Substitutions in an antibody Fv against a DUF433 protein

The target is a DUF433 domain-containing protein from Myxococcia: MSGLPPVRVMHPHIELKAEDGAPFVRGTRIAVRRLYAWHKGGTSVETLLRRYPTLGPARLFDALAFAYDNLDLVEADLARERSLLAETDPDRPPAPMKQAKLPF

Our starting Fv, numbered sequentially along each chain, is: VH: QVQLVQSGAEVKKPGSSVKVSCKASGGTGFGPNVVVSWVRQAPGQGLEWMGGILPSKGTTNYAQKFQGRVTITADESTSTAYMELSSLRSEDTAVYYCARQGTTVFVPVWGQGTTVTVSS VL: DIQMTQSPSSVSTSVGDRVTITCRASQDIYDFLAWYQQKPGKAPKLLIYDADNLRSGVPSRFSGSGSGTDFTLTISTLQPEDFATYYCQQQQSSPTTFGGGTKVDIK

Structure prediction before any mutation:
Amino acid sequence: MSGLPPVRVMHPHIELKAEDGAPFVRGTRIAVRRLYAWHKGGTSVETLLRRYPTLGPARLFDALAFAYDNLDLVEADLARERSLLAETDPDRPPAPMKQAKLPF
Amino acid sequence: QVQLVQSGAEVKKPGSSVKVSCKASGGTGFGPNVVVSWVRQAPGQGLEWMGGILPSKGTTNYAQKFQGRVTITADESTSTAYMELSSLRSEDTAVYYCARQGTTVFVPVWGQGTTVTVSS
Amino acid sequence: DIQMTQSPSSVSTSVGDRVTITCRASQDIYDFLAWYQQKPGKAPKLLIYDADNLRSGVPSRFSGSGSGTDFTLTISTLQPEDFATYYCQQQQSSPTTFGGGTKVDIK
Repeated sequence: MSGLPPVRVMHPHIELKAEDGAPFVRGTRIAVRRLYAWHKGGTSVETLLRRYPTLGPARLFDALAFAYDNLDLVEADLARERSLLAETDPDRPPAPMKQAKLPF
Repeated sequence: QVQLVQSGAEVKKPGSSVKVSCKASGGTGFGPNVVVSWVRQAPGQGLEWMGGILPSKGTTNYAQKFQGRVTITADESTSTAYMELSSLRSEDTAVYYCARQGTTVFVPVWGQGTTVTVSS
Repeated sequence: DIQMTQSPSSVSTSVGDRVTITCRASQDIYDFLAWYQQKPGKAPKLLIYDADNLRSGVPSRFSGSGSGTDFTLTISTLQPEDFATYYCQQQQSSPTTFGGGTKVDIK
């Protein structure tokens, strides 16, 4: 068992990782928690699409919608990431990482 | 803060096996949501991933090159992972590293390395 | 498997110079790329993860950029302690794979 809250609403482009239950975009390693955290932190959809040009708007919007349909799950996944990161990089700012800044 | 300590250097004959240990201290050890990987480096060469384990579930994944010769195990109760490489050849002479990272975050912590020398 | 092509394989340069190292992935790895520094006899040391996130304690002269297939590590003002070999690693797909390395020598 992953220890995460159960999925309330499934979405067609989202899959749960077998090893830890984390929701991610099907066919990729892009976690829903990452897209949600960046978007909640002010990163525009246009900027996210530029960072992940092969992702496409359908999968991006589905990931964001999944997060808002399953907030308890996605927030728990973020908290888990923060706890694991604190064991290896304790001085790093919390996810969602850098404010709206993406590599070019 | 988690640290990884590996077993000491080994000198082995061709055809034998070696088992290297990797013990975690601090953090959650090898509890849920961590992965332990093994990476080797032959003298003067680059880094080569051999395989990894999810200790909480026992799930392993091996690079095709090592499939059939490598066995990776872990003991959550002692926070120790093991890599065993069988049918050793001289080209297996390398430094063997363990690395621990989260399943949700890819910030690995590396062990100090274990030198394995295969010679007659 | 995803091939990582790292260049240059070596560079000789002076303290204070800007050093740029590139990695190219054979297919889209989004931003799942790490940069390591390795000195002789030591384990690799993580500098940057997820393409552009500087690990705490790593000097700010190190930076990473890129996404998709093309990635760059930059050392803005080379210091004597930066004399090392640098590796990239993709973490998008199993098996995780490394670039061939870039040896940075101070001349």

Every structure and binding change here is a computer prediction, not an observation.

1. We begin by changing light-chain Asp28, which hydrogen-bonds to target Thr54, to Asn. When introduced into this binder, the substitution has essentially no effect on predicted binding, so the starting design remains the template, our best so far. Asn keeps the bond, suggesting that the charge is dispensable.

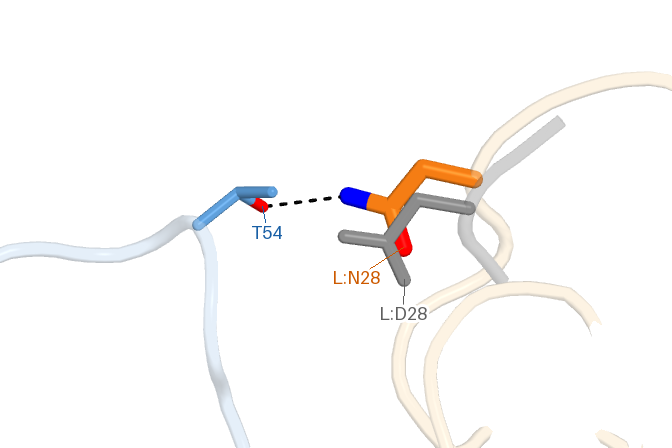
Light-chain Asp28 to Asn beside target Thr54, with the old side chain gray, the new orange and the target blue. In every panel, a dashed line is a polar contact in that particular model; the description keeps to bonds found in a majority of the models.

2. Next comes light-chain Gln92 to Leu, where Gln rests against target Arg29. The variant is predicted to bind far less tightly than the template. No reliable pose emerges; perhaps this spot needs a polar side chain.

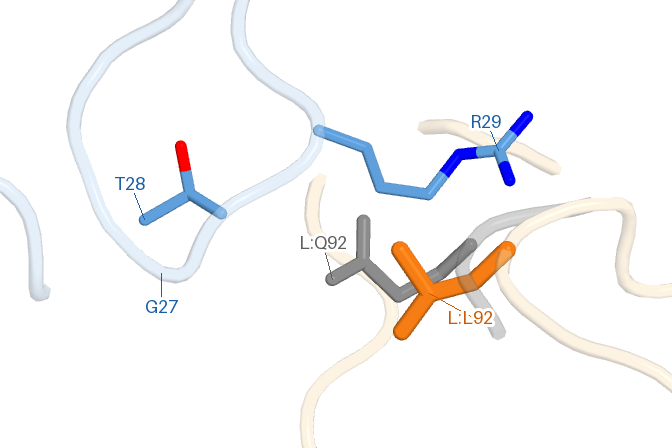
Light-chain Gln92 to Leu, with target Gly27, Thr28 and Arg29.

3. We pair light-chain Asp31 to Glu with light-chain Ser93 to Ile. Asp31 forms salt bridges with target Arg34 and Arg51 and hydrogen-bonds to target Tyr52; Ser93 grazes target Arg29. In the template, the pair seems unfavorable to predicted binding. Glu loses the Arg51 bridge and Ile finds no lasting partner, but either could be responsible.

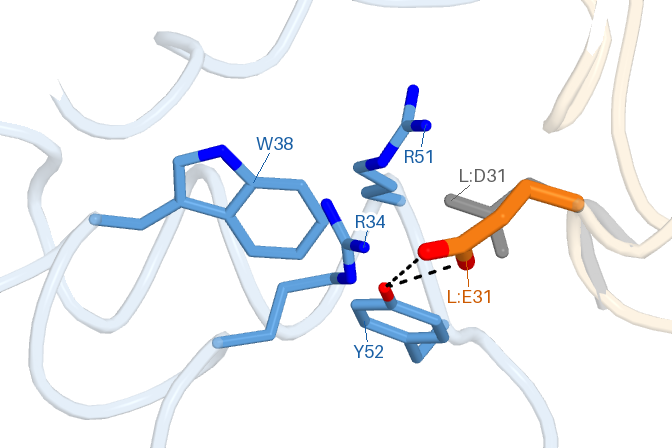
Light-chain Asp31 to Glu, with target Arg34, Arg51 and Tyr52.

4. Now take heavy-chain Thr28 to Leu and Thr104 to Arg. Thr28 hydrogen-bonds to target Glu87, and the Thr104 backbone to target Arg33. According to the model, binding decreases sharply. The pose is uncertain, but Leu lacks a hydroxyl, and the new Arg may repel Arg33.

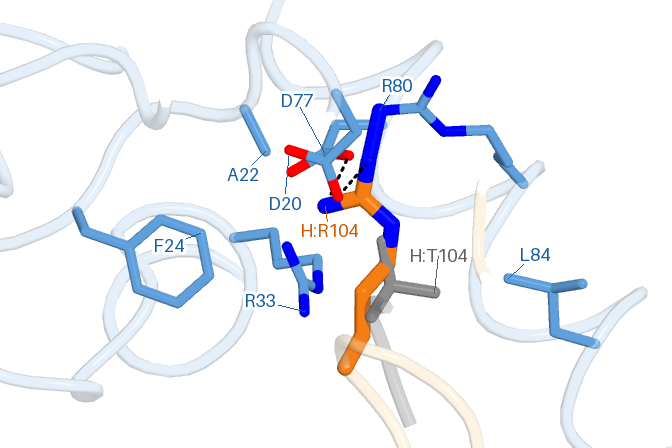
Heavy-chain Thr104 to Arg, with target Asp20, Arg33 and Arg80.

5. Consider light-chain Tyr30 to Arg and Ser56 to Thr. Tyr30 lies against target Thr28, Ile30 and Tyr52, while Ser56 hydrogen-bonds to target Asp89. Introduced together, they greatly impair predicted binding. The model cannot place this variant reliably, though lost aromatic packing is a plausible cause.

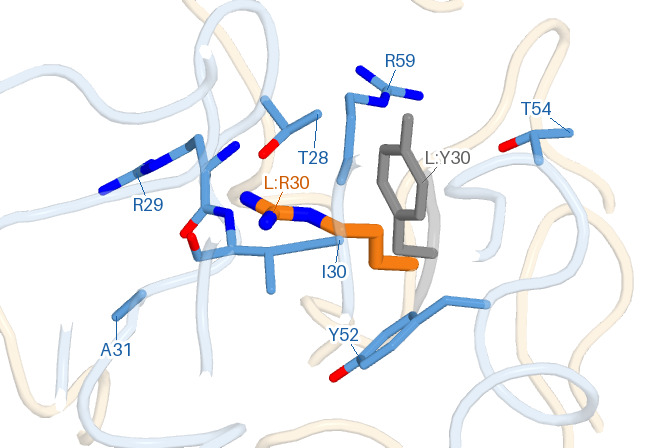
Light-chain Tyr30 to Arg, overlaid on the template's pose near target Thr28, Ile30 and Tyr52.

6. Next are light-chain Asp52 to Thr and Asn53 to Ser. Asp52 forms a salt bridge with target Arg51; Asn53 brushes target Arg92 and Lys98. The predicted complex is much weaker than the template's. Its geometry is unsettled, but neutral Thr cannot keep the bridge, which may matter.

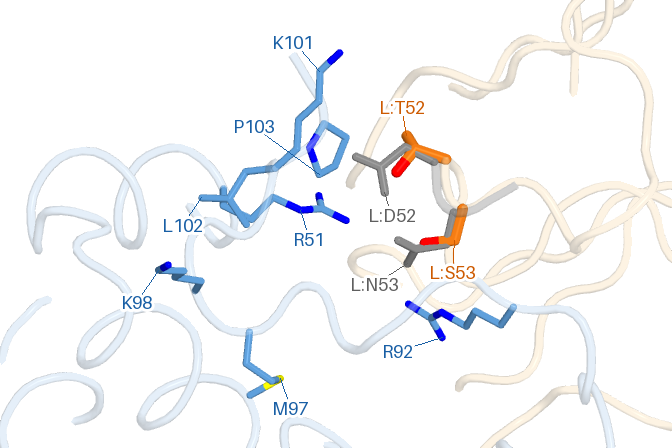
Light-chain Asp52 to Thr and Asn53 to Ser, with target Arg51, Arg92 and Lys98.

7. We combine heavy-chain Thr28 to Ser with light-chain Arg55 to Gln. Thr28 touches and hydrogen-bonds to target Glu87, and Arg55 bonds to the backbone of target Thr88. The pair appears favorable to computed binding, and this variant becomes the template. Ser keeps both Glu87 hydrogen bonds, while Gln only skims target Asp89. Removing a positive charge near this arginine-rich surface may help, but we cannot separate the two substitutions.

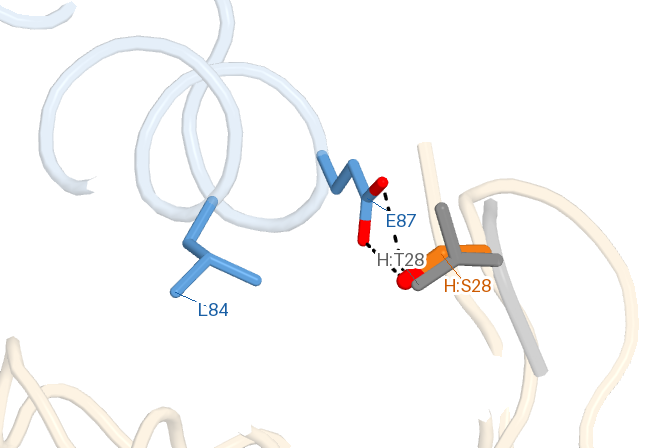
Heavy-chain Thr28 to Ser, with target Leu84 and Glu87.

8. Now we try heavy-chain Gly27 to Glu and light-chain Tyr49 to Glu. Gly27 just reaches target Glu87; Tyr49 leans on and hydrogen-bonds to target Arg92. By the model's account, binding decreases. Neither Glu finds a firm partner, and heavy-chain Val2 and Ser28 lose backbone bonds to Glu87. Those losses, or that of the Arg92 contact, could explain it.

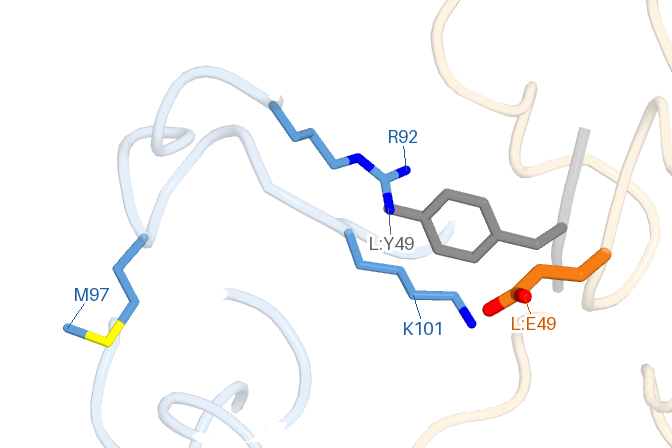
Light-chain Tyr49 to Glu, with target Arg92, Met97 and Lys101.

9. Heavy-chain Thr104 to Asn comes with light-chain Tyr30 to Thr. Thr104 contacts target Arg33, and Tyr30 covers target Thr28, Ile30 and Tyr52. In this binder, the substitutions severely impair predicted binding. We have no trustworthy pose, but suspicion again falls on the missing ring.

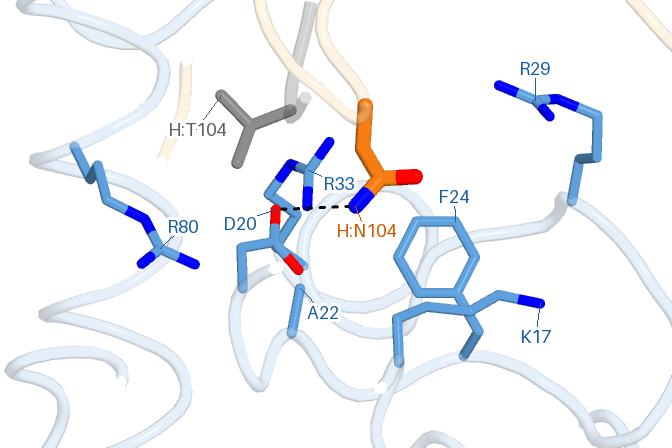
Heavy-chain Thr104 to Asn, with target Asp20, Arg33 and Arg80.

10. Light-chain Asp52 to Glu lengthens the salt-bridge partner of target Arg51. This variant is expected to bind less tightly than the template. The bridge survives, but light-chain Asp50 loses its backbone bond to Arg51, so reach probably matters as well as charge.

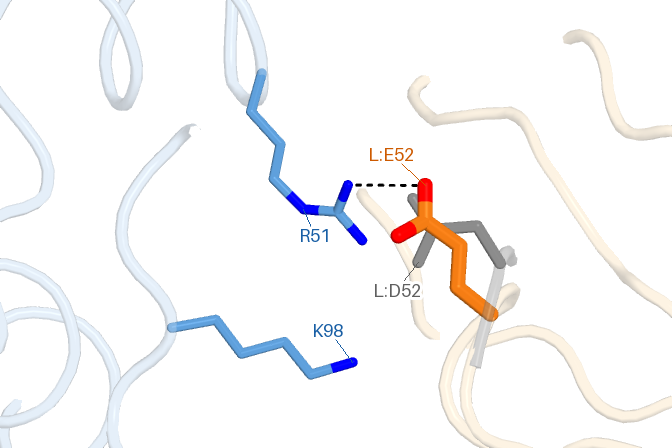
Light-chain Asp52 to Glu, with target Arg51 and Lys98.

11. In CDR-H3 we make heavy-chain Gly102 to Tyr and Thr103 to Val. Gly102 grazes target Leu84, while Thr103 hydrogen-bonds to target Asp20 and, through its backbone, Lys17. The pair seems unfavorable to modelled binding. Tyr engages target Leu84 and Glu87, but Val shifts to target Glu19 and Arg29, and heavy-chain Asn33 releases target Arg80. Losing the Thr hydroxyl may rearrange the loop.

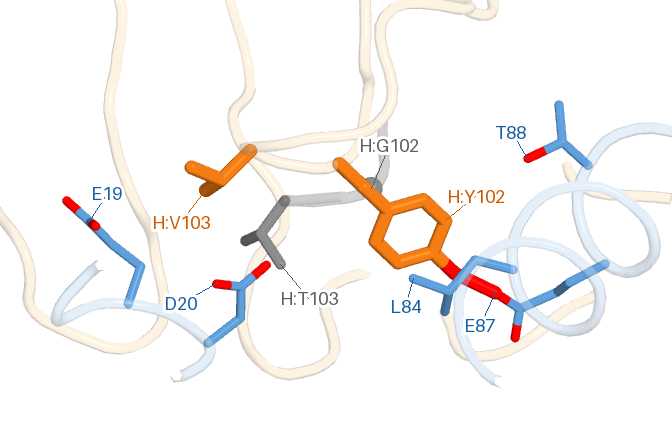
Heavy-chain Gly102 to Tyr and Thr103 to Val, with target Glu19, Asp20, Leu84 and Glu87.

12. Here heavy-chain Thr104 to Gln joins light-chain Gln92 to Leu. The old residues contact target Arg33 and Arg29, respectively. According to the model, binding falls steeply. No dependable pose results, and Leu92, so damaging alone, could account for that.

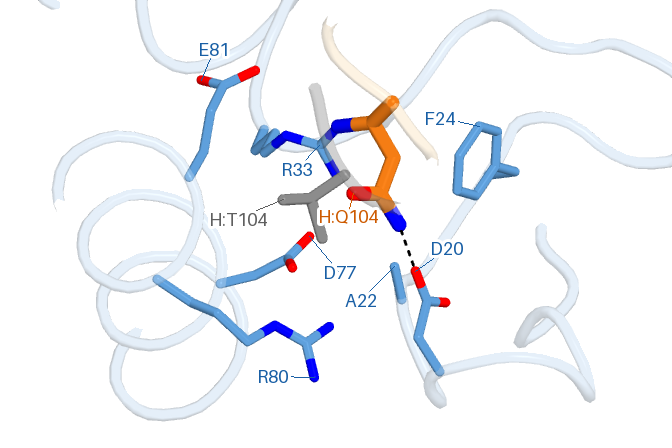
Heavy-chain Thr104 to Gln, with target Asp20, Arg33 and Arg80.

13. We now pair heavy-chain Gly102 to Tyr with heavy-chain Thr104 to Gln. Gly102 hardly meets target Leu84, and Thr104 sits against target Arg33. Introduced together, they improve predicted binding, and both enter the template. Tyr lies on target Leu84 and hydrogen-bonds to Glu87. Gln keeps the backbone bond to Arg33 and adds contact with target Asp20, Arg80 and Leu84. Fuller coverage of the helix apparently outweighs losing the salt bridge between heavy-chain Arg100 and Glu87. Neither substitution is isolated, but their earlier setbacks now point toward their companions, Val103 and Leu92.

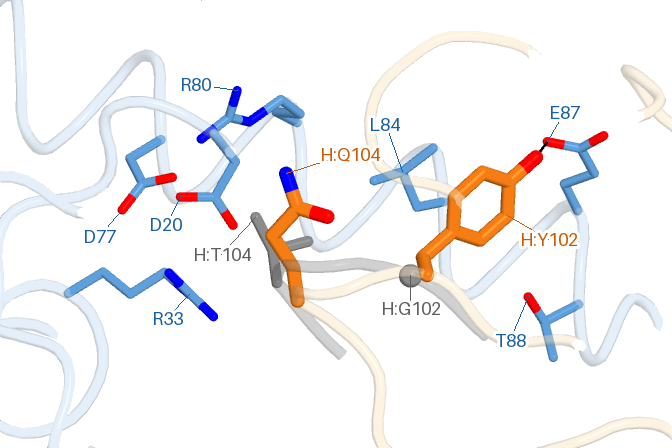
Heavy-chain Gly102 to Tyr and Thr104 to Gln, with target Arg33, Arg80, Leu84 and Glu87.

14. Next come light-chain Tyr30 to Arg and Asp50 to Asn. Tyr30 covers target Thr28, Ile30 and Tyr52; Asp50 forms a salt bridge with target Arg34. The variant is predicted to bind far less tightly than the template. Its placement is unclear, but the result fits the other ring removals.

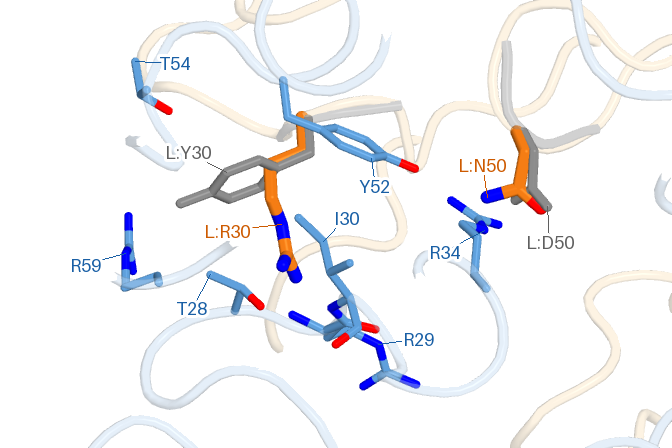
Light-chain Tyr30 to Arg and Asp50 to Asn, overlaid on the template's pose near target Ile30, Arg34 and Tyr52.

15. Light-chain Asp31 to Ile replaces the acid that bridges target Arg34 and Arg51 and bonds to target Tyr52. The substitution appears favorable to predicted binding and joins the template. Ile nestles against Arg51 and Tyr52 without those bonds, and light-chain Asp50 also loses its Arg34 bridge. Nonpolar packing may serve better here than an acid, which must shed water to bind.

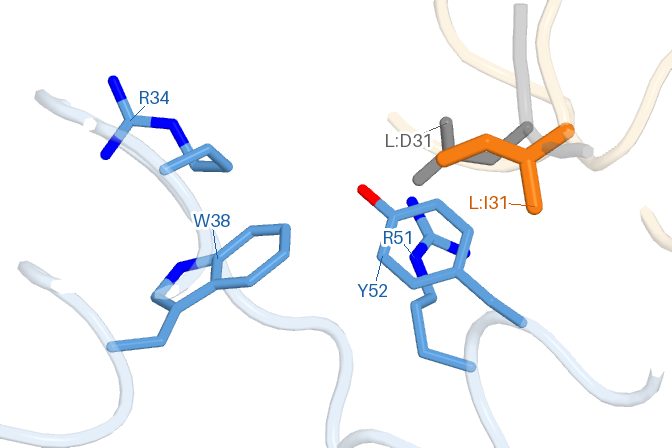
Light-chain Asp31 to Ile, with target Arg34, Trp38, Arg51 and Tyr52.

16. We try light-chain Tyr30 to Thr alone. Tyr now touches target Thr28, Ile30 and Thr54 and hydrogen-bonds to target Arg59. In the model, binding decreases greatly. Thr scarcely reaches Ile30 and Thr54, so it is probably too small to replace the ring.

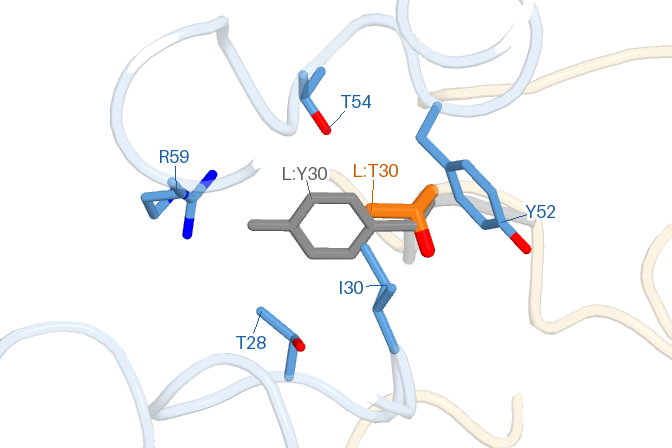
Light-chain Tyr30 to Thr, with target Thr28, Ile30, Thr54 and Arg59.

17. Take heavy-chain Lys57 to Tyr with light-chain Asp52 to Ala. Lys57 bonds to the backbone of target Ala18 and Glu19, and Asp52 pairs with target Arg51. Placed in this binder, they strongly impair predicted binding. No clear pose emerges, and losing either polar anchor could be the cause.

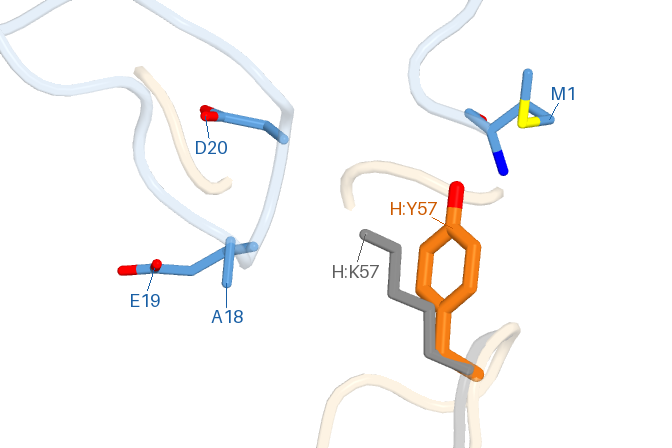
Heavy-chain Lys57 to Tyr, overlaid on the template's pose near target Ala18, Glu19 and Asp20.

Our best design is variant 15, predicted with a confident interface and far better binding than the start. It carries heavy-chain Thr28 to Ser, Gly102 to Tyr and Thr104 to Gln, plus light-chain Asp31 to Ile and Arg55 to Gln.

Its sequence is: VH: QVQLVQSGAEVKKPGSSVKVSCKASGGSGFGPNVVVSWVRQAPGQGLEWMGGILPSKGTTNYAQKFQGRVTITADESTSTAYMELSSLRSEDTAVYYCARQYTQVFVPVWGQGTTVTVSS VL: DIQMTQSPSSVSTSVGDRVTITCRASQDIYIFLAWYQQKPGKAPKLLIYDADNLQSGVPSRFSGSGSGTDFTLTISTLQPEDFATYYCQQQQSSPTTFGGGTKVDIK

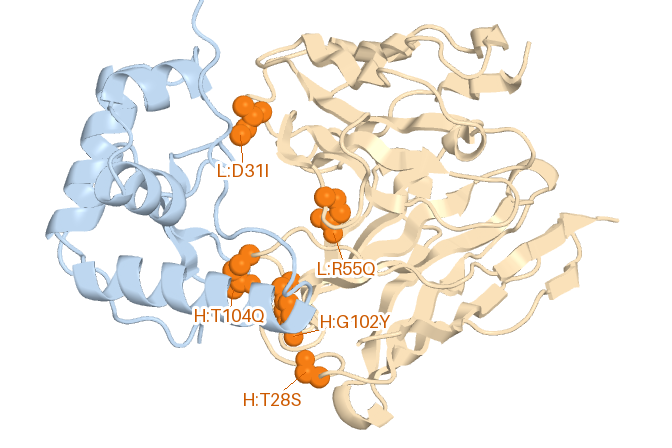
The final complex, with the target pale blue, the binder pale orange and the substituted side chains as orange spheres.

So what does this target want? The predictions favor covering its helix from Arg80 to Thr88 with heavy-chain Tyr102 and Gln104 together, alongside nonpolar Val105 and Val107. They also favor designs with hydroxyls at heavy-chain positions 28 and 103, facing target Glu87 and Asp20.

On the light-chain side, they favor aromatic Tyr30 over target Thr28 and Ile30, nonpolar Ile31 against target Arg51 and Tyr52, short, acidic Asp52 for target Arg51, and polar Gln92 beside target Arg29. Light-chain position 28 accepts Asp or Asn.

The clearest things to avoid are shrinking light-chain Tyr30, lengthening light-chain Asp52 and putting Leu at light-chain position 92. Paired substitutions also cast doubt on heavy-chain Val103 and Arg104, and on giving up heavy-chain Lys57 or light-chain Tyr49. Despite the target's many arginines, the predictions sometimes favor close packing over a salt bridge.